# A minibinder on the halobacterial output domain: reading the interface one mutant at a time

The target is Halobacterial output domain-containing protein, from Halobacteria; the sequence shown may be one domain of it.

Target sequence: MVQTQTATASVDNVINEVIKSVAEVEDVDPLELTPPLYEVIDPDALESLFANDRTLGKVIFKYSGCEVSVFSDGYISVKSHST

Starting minibinder sequence: SMEEEEKEKLKAEIKELQKELRETFRKARRTKDKEKIIKYLKEMLEIIEKIFEKIKELPKDYIEGRDVDLQILIRQLQGKRRKKRSELEKLQ

Predicted starting complex, target first:
Amino acid sequence: MVQTQTATASVDNVINEVIKSVAEVEDVDPLELTPPLYEVIDPDALESLFANDRTLGKVIFKYSGCEVSVFSDGYISVKSHST
Amino acid sequence: SMEEEEKEKLKAEIKELQKELRETFRKARRTKDKEKIIKYLKEMLEIIEKIFEKIKELPKDYIEGRDVDLQILIRQLQGKRRKKRSELEKLQ
């Protein structure tokens, strides 16, 4: 069964929204997530997804047992995997 | 109030510095010239320090509280600083 959390972000808060969305899916305090997000994905690179909209894009990565998808339009999807 | 106005001014200044940091990162990514990359890494580190100085000017109860957005910002900046220092050391 998949647990899903979605959010909408801008370049100013995408890091915060990813962390909060993963914490929601994992039912933990966002300040207690381990490892820190910056050990998994370069936050500068993630923010750069919003820098120029000539190319619509997305970034998909695994974090804290979740699959995180971030789209250049600001849509965020976090899915936990359970069999 | 004047305290609330100062807090909002500081938050706006932090946001502008974050924008400057992102722009400098973009410049660094667009070049293969090592001397330019070194220059931009140093600029990014300076901007990060300016952001920390602005954070220190925020009300102490706000800094020491559990505001999730502020605490995430602090932790992400600490991580970015460590990474940029490591990258700079590799090029020098």

Everything below is computed, not measured: a model generated the interfaces, and the effects on binding were predicted by scoring them.

## Helix 4 beside the target's acidic residues

The first mutant carried two substitutions on binder helix 4, Lys80→Arg and Lys84→Leu. Predicted affinity fell sharply, so the starting design remained the baseline. Lys80 had lain against target Pro43 and Asp44 and formed salt bridges with Asp44 and Glu47; Arg80 kept both salt bridges but only the Pro43 contact. Lys84 had paired with Asp44, whereas Leu84 held no lasting contact. Leucine has no charge to offer an acidic residue, which probably contributed, although the two changes were not separated.

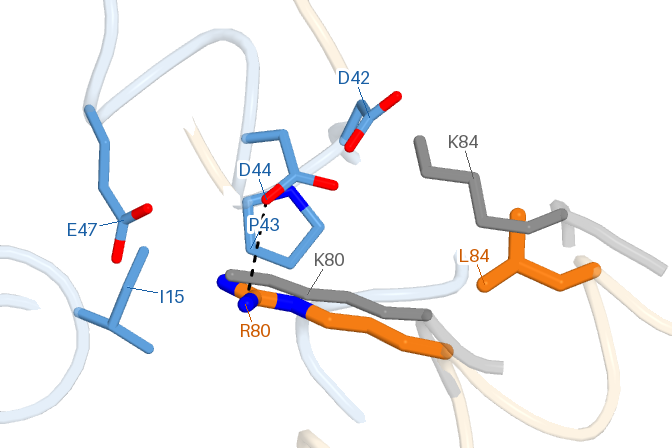
Close-up of Lys80→Arg and Lys84→Leu, with the old side chains in gray, the new ones in orange and target residues including Pro43, Asp44 and Glu47 in blue. Here and below, any dashes link polar atoms that lie close in one sampled model; the text counts only contacts that most of the models share.

Gln76→Arg and Arg82→Gln, also on helix 4, came next. This pair was expected to reduce affinity greatly, and the baseline stood. Gln76 had rested on target Ile15. Arg76 still did, and added salt bridges to Asp44 and Glu47, the acids already paired with Lys80, while Lys80 lost its packing against Pro43 and Asp44. Residue 82 went from grazing target Tyr38 to no stable contact. Crowding two basic side chains around the same acids may have cost more than the new charge pairs gave.

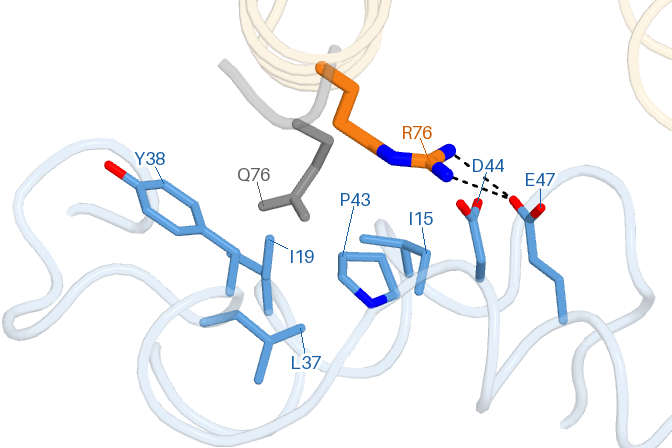
Close-up of Gln76→Arg, with target residues including Ile15, Pro43, Asp44 and Glu47.

## Helix 4 over target Asn16, Lys20 and Leu31

Three substitutions in the middle of helix 4 followed: Asp69→Ile, Ile72→Val and Arg75→Tyr. There was a large drop in predicted affinity, and none was kept. In the baseline, Asp69 hydrogen-bonded to target Asn16 and formed a salt bridge with Lys20, Ile72 sat against Asn16 and Ile19, and the Arg75 side chain lay on Leu31 and hydrogen-bonded to its backbone. For the mutant, the model could not settle on a reliable binding mode, so no new contacts can be read. Isoleucine cannot replace the negative charge facing Lys20, a likely part of the problem.

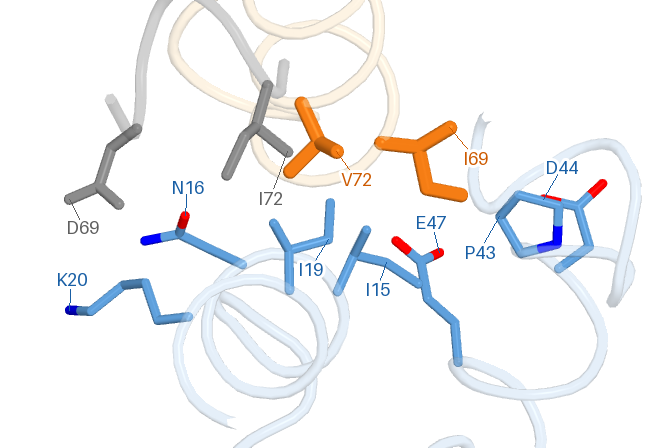
Close-up of Asp69→Ile and Ile72→Val, with target residues including Asn16, Ile19 and Lys20.

The next mutant combined Leu58→Phe, in a binder loop, with Gln76→Val on helix 4. Predicted affinity rose, and both substitutions were carried into a new baseline. Residue 58 had no lasting target contact before or after. Gln76 had touched Ile15; Val76 lay against Pro43 instead. Nearby, Arg66 and Val68 both gained contact with Leu31, while Val68 let go of Lys20. A nonpolar side chain suits proline better than an amide does, which may have helped, but the contribution of Phe58 remains unknown.

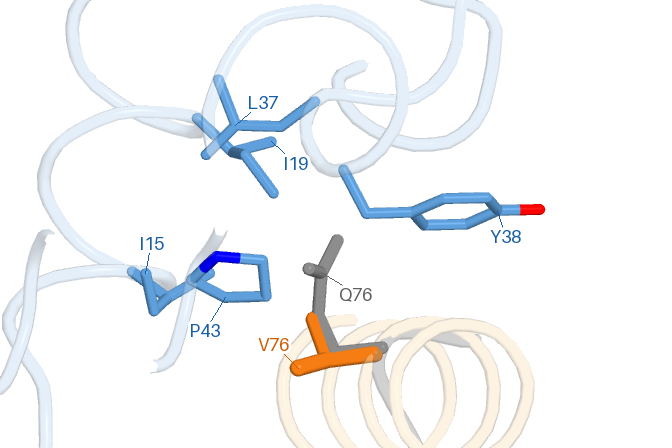
Close-up of Gln76→Val, with target residues including Ile15, Tyr38 and Pro43.

Three helix 4 positions then changed together: Val68→Leu, Arg82→Phe and Lys83→Leu. The mutant was expected to enhance affinity, and it became the baseline with all three included. Val68 had touched Pro30 and Leu31; the longer Leu68 reached Lys20 as well. At Tyr38, a hydrogen bond from Arg82 gave way to packing by Phe82. Lys83 had contacted Asp42, and Leu83 covered both Tyr38 and Asp42. Ile72 gained Lys20, Val76 gained Ile15 and Lys84 gained a salt bridge with Asp42, against the loss of Arg66 packing on Leu31 and Arg75's hydrogen bond to that residue's backbone. The broader nonpolar contact plausibly outweighed those losses, though no single substitution can be credited.

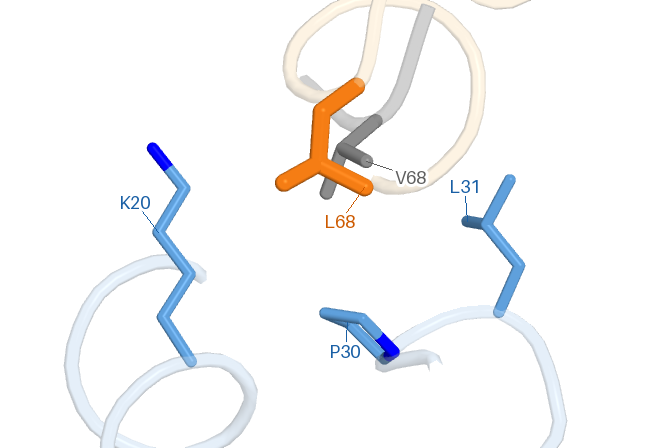
Close-up of Val68→Leu, with target residues Lys20, Pro30 and Leu31.

## Helix 1 and helix 4 around target Asp44, Asn16 and Tyr38

Phe25→Leu on helix 1 was joined by Asp69→Asn and Phe82→Tyr on helix 4. Predicted affinity dropped steeply, leaving the baseline unchanged. Phe25 had packed against target Asp44 and Ala45, Asp69 had bound Asn16 and Lys20, and Phe82 had covered Tyr38. No dependable binding mode emerged for the mutant. Asparagine is close to aspartate in size but uncharged, so losing the attraction to Lys20 is one plausible cause among the three changes.

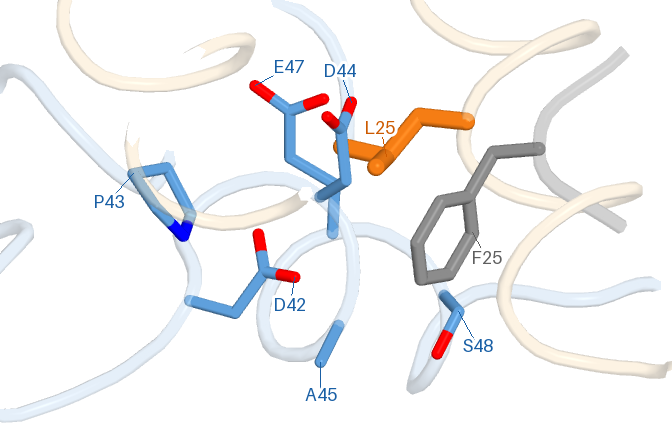
Close-up of Phe25→Leu, laid onto the earlier design's pose, with target residues including Asp44, Ala45 and Glu47.

Leu21→Phe, on helix 1, was paired with Leu83→Arg, on helix 4. The model predicted weaker affinity, and neither substitution was retained. Leu21 had only grazed target Asp44, while Phe21 packed on it. Arg83 kept Leu83's contacts with Tyr38 and Asp42 and added a salt bridge to Asp42 and a side-chain hydrogen bond to the backbone of Tyr38. Elsewhere, Arg22 lost Glu47, Val76 lost Pro43 and Lys84 lost its salt bridge with Asp42. Arg83 may simply have displaced Lys84 from a shared acid, so the gain in charge pairing was smaller than it looked.

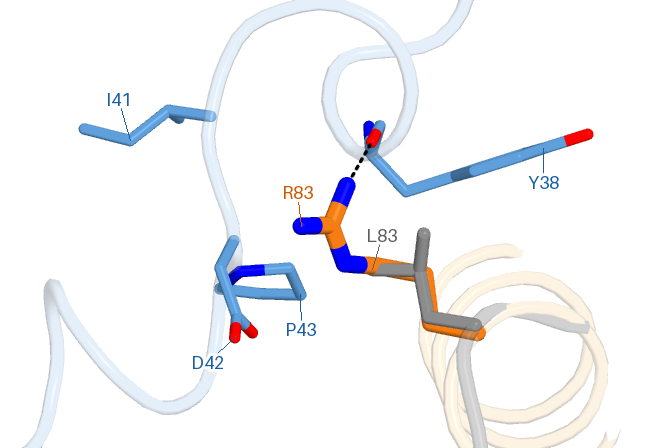
Close-up of Leu83→Arg, with target residues Tyr38, Ile41, Asp42 and Pro43.

Another mutant joined Phe25→Tyr with Asp69→Gly. It was expected to reduce affinity severely, and the baseline held. Phe25's contacts with Asp44 and Ala45, and Asp69's with Asn16 and Lys20, could not be traced further because the predicted complex was unreliable. Glycine has no side chain with which to answer the charge of Lys20, which may explain much of the fall.

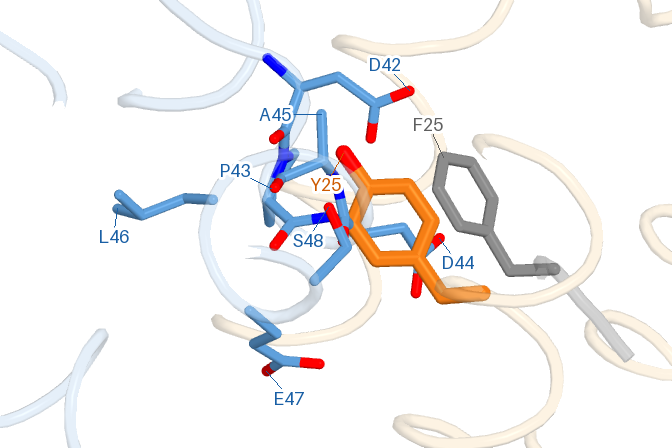
Close-up of Phe25→Tyr, laid onto the earlier design's pose, with target residues including Asp44, Ala45 and Glu47.

With Asp69→Tyr and Phe82→Trp, both on helix 4, predicted affinity again fell by a large margin, and the baseline was kept. The same two baseline features were at stake: Asp69's polar links to target Asn16 and Lys20, and Phe82's packing on Tyr38. The mutant gave no trustworthy pose. Tyrosine is much bulkier than aspartate and lacks its charge, a probable mismatch at position 69; the effect of Trp82 cannot be judged separately.

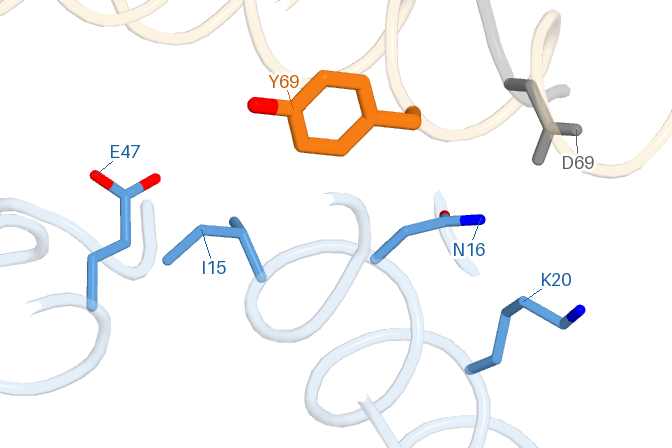
Close-up of Asp69→Tyr, with target residues Ile15, Asn16, Lys20 and Glu47.

Asp69→Thr and Val76→Ala were tested together on helix 4. A large loss of predicted affinity followed, and the baseline did not move. Asp69 had supplied the Asn16 hydrogen bond and the Lys20 salt bridge, and Val76 had packed against target Ile15 and Pro43. The model offered no consistent placement for the mutant. Threonine is polar but uncharged, so it could not have kept the salt bridge, while the smaller Ala76 offered less nonpolar surface; their separate costs are unknown.

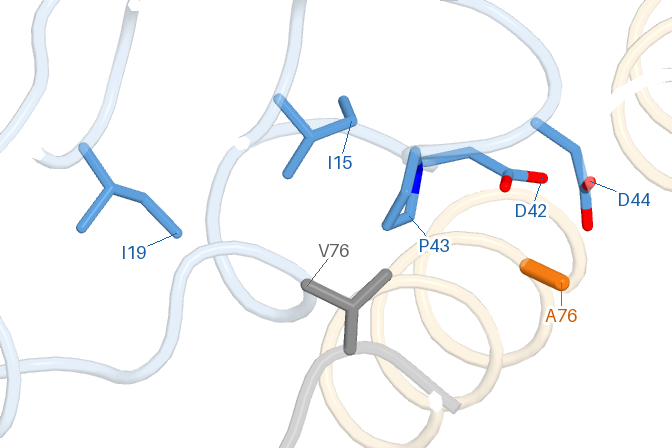
Close-up of Val76→Ala, laid onto the earlier design's pose, with target residues including Ile15, Ile19 and Pro43.

Phe25→Met on helix 1 was then combined with Gly79→Gln and Phe82→Glu on helix 4. Predicted affinity fell far below the baseline, which stayed in place. Met25 kept contact with target Asp44 but not Ala45. Gln79 packed on Tyr38, which Gly79 had only brushed, whereas Glu82 lost its hold there. Arg29 gained a salt bridge with Asp42, and the backbone of Asp69 gained a hydrogen bond to Asn16, but Arg66 lost Asp29, Val76 lost Pro43 and Lys80 lost its packing on Asp44. Exchanging an aromatic ring for a charged group beside Tyr38 was probably unfavorable.

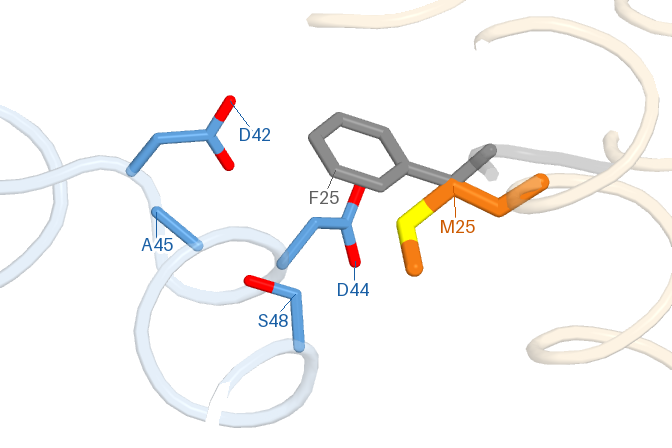
Close-up of Phe25→Met, with target residues Asp42, Asp44, Ala45 and Ser48.

## Helix 4 and the adjoining loop near target Leu31

Gln71→Pro and Arg75→Glu altered two helix 4 residues that both packed on target Leu31. The pair was expected to reduce affinity drastically, and the baseline remained. No credible interface was predicted, so the fate of either contact is unknown. Proline is poorly suited to the middle of a helix, which may be why the arrangement failed, although Glu75 also reversed a charge.

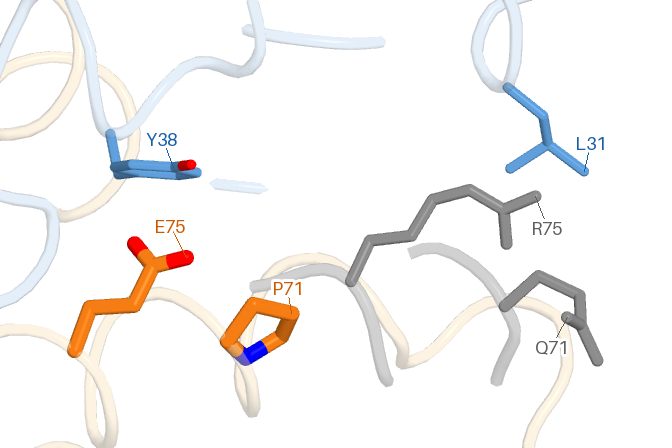
Close-up of Arg75→Glu and Gln71→Pro, laid onto the earlier design's pose, with target residues Leu31 and Tyr38.

Phe25→Tyr returned, this time with Arg66→Lys in the loop and Leu68→Lys on helix 4. Predicted affinity was essentially unchanged, and the baseline was not replaced. Tyr25 kept both of Phe25's contacts, target Asp44 and Ala45. Arg66 had formed a salt bridge with Asp29; Lys66 had no stable contact, but Lys68 took over that charge pair. Lys68 still touched Leu31 while giving up Lys20 and Pro30, and Ile72 gained Pro30. The gains and losses appear to have balanced. Because Tyr25 was tolerated here, Gly69 is the likelier cause of the earlier failure that paired them.

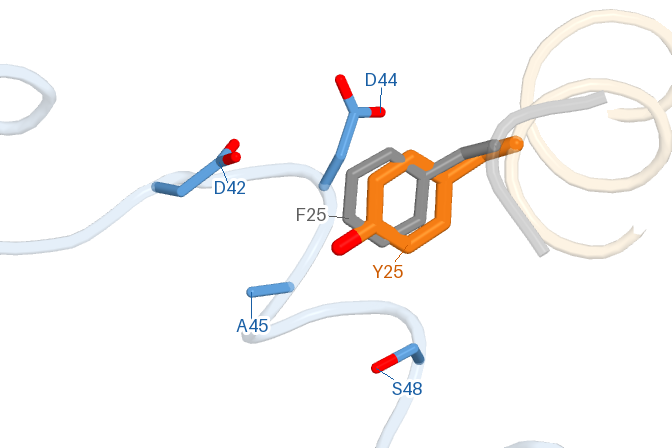
Close-up of Phe25→Tyr, with target residues Asp42, Asp44, Ala45 and Ser48.

## Both helices along target Asp12, Tyr38 and Asp44

The next mutant held Lys15→Gln on helix 1 and Phe82→Tyr and Leu83→Tyr on helix 4. Predicted affinity declined, and the baseline carried on unaltered. Lys15 had packed on and formed a salt bridge with target Asp12; Gln15 held nothing. Tyr82 lost Phe82's contact with Tyr38. Tyr83 did more than Leu83, touching Tyr38, Ile41, Asp42 and Pro43 and hydrogen-bonding to the backbone of Tyr38. Arg66 gained Leu31, while Ile72 lost Lys20 and Arg75 lost Leu31. Neutral glutamine cannot replace lysine's charge pair with Asp12, one likely cost that the richer contacts of Tyr83 did not cover.

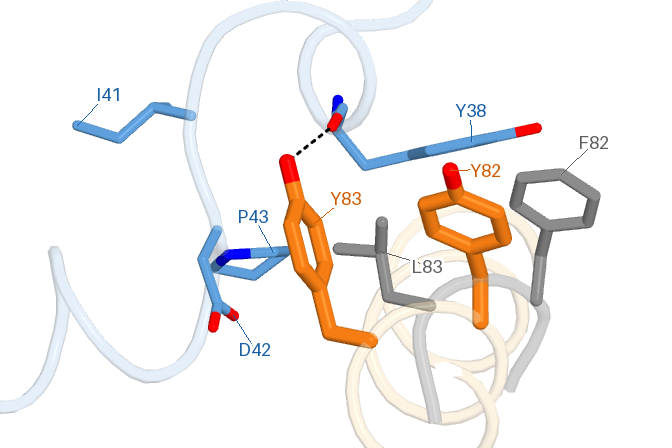
Close-up of Leu83→Tyr and Phe82→Tyr, with target residues Tyr38, Ile41, Asp42 and Pro43.

Phe25→Glu, Leu68→Val and Lys80→Met were introduced together. Predicted affinity plunged, and the baseline was retained. Glu25 stayed against target Asp44, placing like charges close together. Val68 merely skimmed Pro30, having lost Leu68's hold on Lys20 and Leu31. Met80 kept Pro43 but neither salt bridge, to Asp44 or Glu47. Arg66 also lost Asp29, Asp69 its hydrogen bond to Asn16 and Lys84 its pairing with Asp42; new side-chain hydrogen bonds from Arg75 to the backbones of Leu31 and Leu33 did not compensate. The damage to charge pairing around Asp44 is a reasonable explanation, shared between positions 25 and 80.

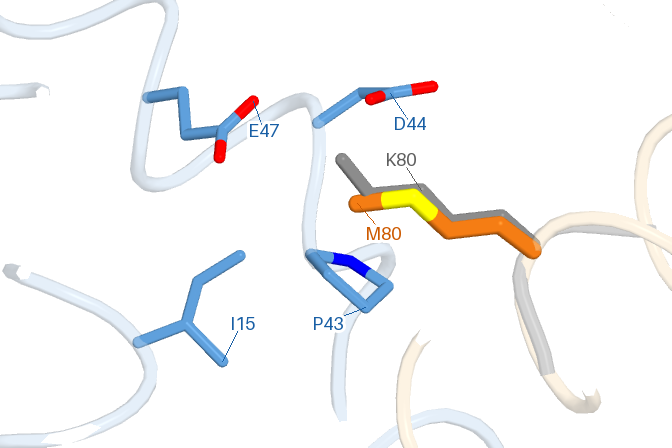
Close-up of Lys80→Met, with target residues Ile15, Pro43, Asp44 and Glu47.

## Helix 4 from target Pro30 to Asp44

Val76→Gln and Lys84→Asn came as a pair. They were expected to reduce affinity strongly, and neither entered the baseline. Gln76 touched target Ile15 and Ile19 but no longer Pro43. Lys84 had bridged to Asp42 and Asp44, while Asn84 held no lasting contact. The whole binder shifted, and Arg66 lost Asp29, Phe82 lost Tyr38 and Leu83 lost Asp42. Removing the positive charge opposite two acids probably mattered, though the pair leaves Gln76's share open.

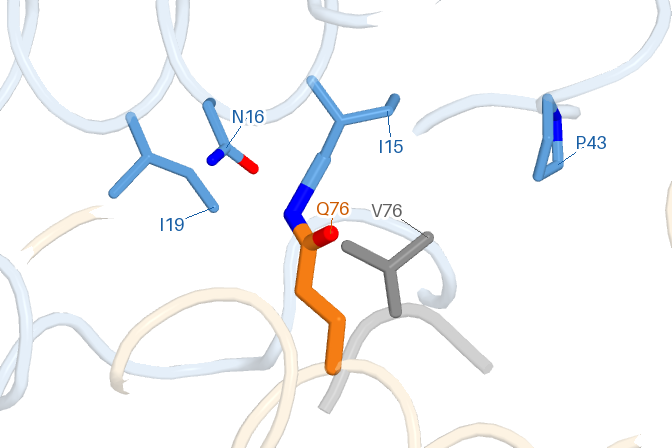
Close-up of Val76→Gln, with target residues Ile15, Asn16, Ile19 and Pro43.

Leu68→Phe and Arg75→Leu brought another steep decline in predicted affinity, and the baseline was unchanged. Leu68 had packed on target Lys20, Pro30 and Leu31, and Arg75 on Leu31. The mutant's predicted placement was too uncertain to interpret. Phenylalanine may be too bulky for the space leucine filled, but Leu75 could equally have been responsible.

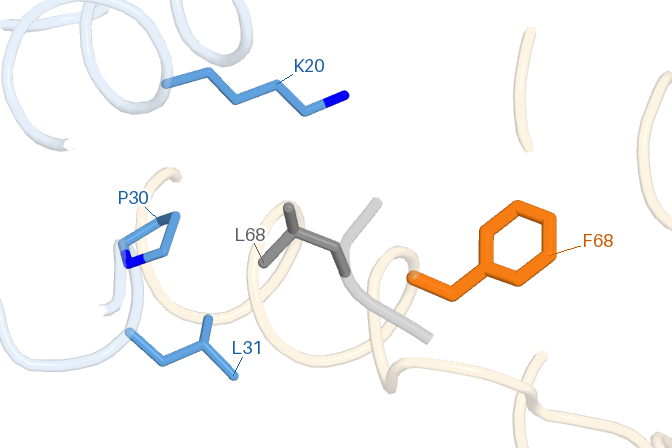
Close-up of Leu68→Phe, laid onto the earlier design's pose, with target residues Lys20, Pro30 and Leu31.

Gly79→Val, Lys80→Met and Lys84→Phe fell within a short stretch of helix 4. Predicted affinity collapsed, and the baseline stayed put. Gly79 had barely met target Tyr38, but Lys80 had paired with Asp44 and Glu47, and Lys84 with Asp42 and Asp44. The model found no convincing pose. Two positive charges facing acidic residues were lost at once, the most likely reason, although Val79 cannot be excluded.

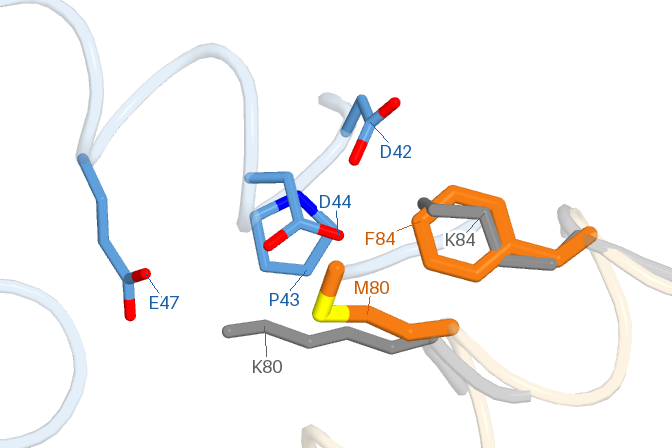
Close-up of Lys80→Met and Lys84→Phe, laid onto the earlier design's pose, with target residues Asp42, Pro43, Asp44 and Glu47.

## Helix 1 against target Val11, Asp12 and Glu47

Leu21→Tyr and Arg22→Trp both altered helix 1. The predicted affinity was lower, and the baseline was kept. Tyr21 packed on target Asp44 and hydrogen-bonded to it, where Leu21 had only skimmed it. Arg22 had touched Val11 and Glu47 and formed a salt bridge with Asp12; Trp22 contacted Glu47, Ser48 and Ala51 instead. Lys15 also lost Asp12, and Phe25 lost Ala45. Tryptophan's larger surface apparently did not make up for the missing positive charge near Asp12.

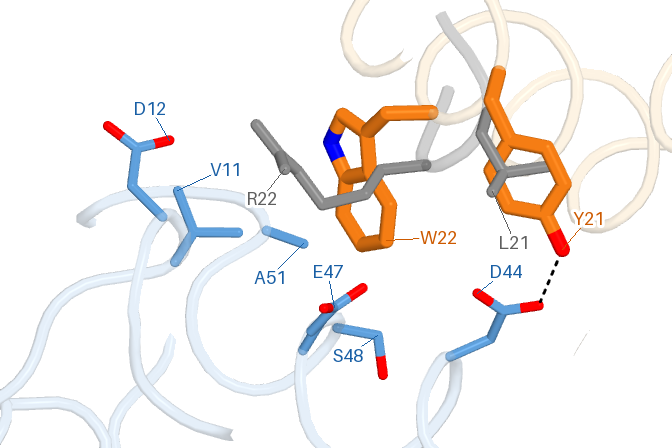
Close-up of Arg22→Trp and Leu21→Tyr, with target residues including Val11, Asp12, Asp44 and Glu47.

## The whole interface

The best design overall was the mutant that introduced Leu68, Phe82 and Leu83 on top of Phe58 and Val76. Its predicted affinity was far higher than that of the starting design, and its modelled interface was confident.

Final design sequence: SMEEEEKEKLKAEIKELQKELRETFRKARRTKDKEKIIKYLKEMLEIIEKIFEKIKEFPKDYIEGRDLDLQILIRVLQGKRFLKRSELEKLQ

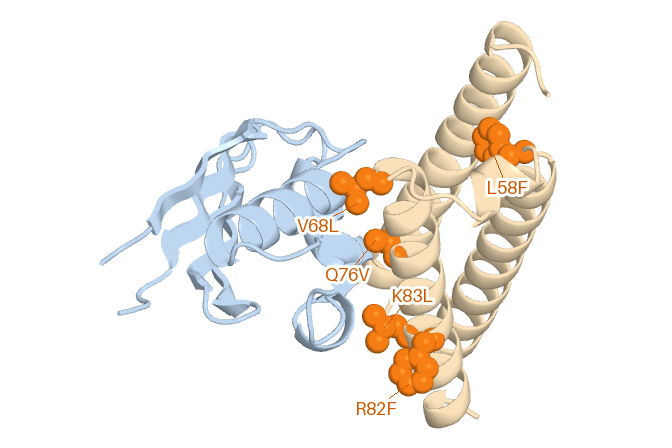
The whole final complex, with the target in pale blue, the binder in pale orange and the side chains that differ from the start shown as orange spheres.

## What this target wants from a binder

The predictions favor a binder that matches charge at the edges and packs nonpolar side chains between. Asp69 looks the least replaceable: Ile, Asn, Gly, Tyr and Thr all appeared in mutants with sharply lower predicted affinity, though always alongside other changes. An acid there answers target Lys20 and Asn16.

Around target Asp42, Asp44 and Glu47, lysine is favored at positions 80 and 84. Uncharged replacements fared badly in every combination, and even Arg80 gave no evidence of being an adequate substitute. On helix 1, Lys15 and Arg22 suit Asp12, and their replacements came with lower predicted affinity.

Between these charges, Leu68 suits Lys20, Pro30 and Leu31. Lys68 was tolerated when it took over the Asp29 salt bridge from position 66, but Val68 and Phe68 appeared only in much weaker mutants once Leu68 was in place. Val76 fits Ile15 and Pro43 better than the alternatives sampled, and Phe82 and Leu83 cover Tyr38. At position 25, an aromatic residue is the safest choice: Phe works, and Tyr was neutral in one combination. Arg75 and Gln71 are best left alone near Leu31.

What to avoid is an acid facing Asp44, the loss of lysines from the acidic patch, and proline within helix 4. Added contacts are also a poor guide by themselves, since Arg83, Tyr83 and Tyr21 all gained some in mutants predicted to bind less well. Because most substitutions were tested in groups, these are preferences to check one at a time, not settled rules.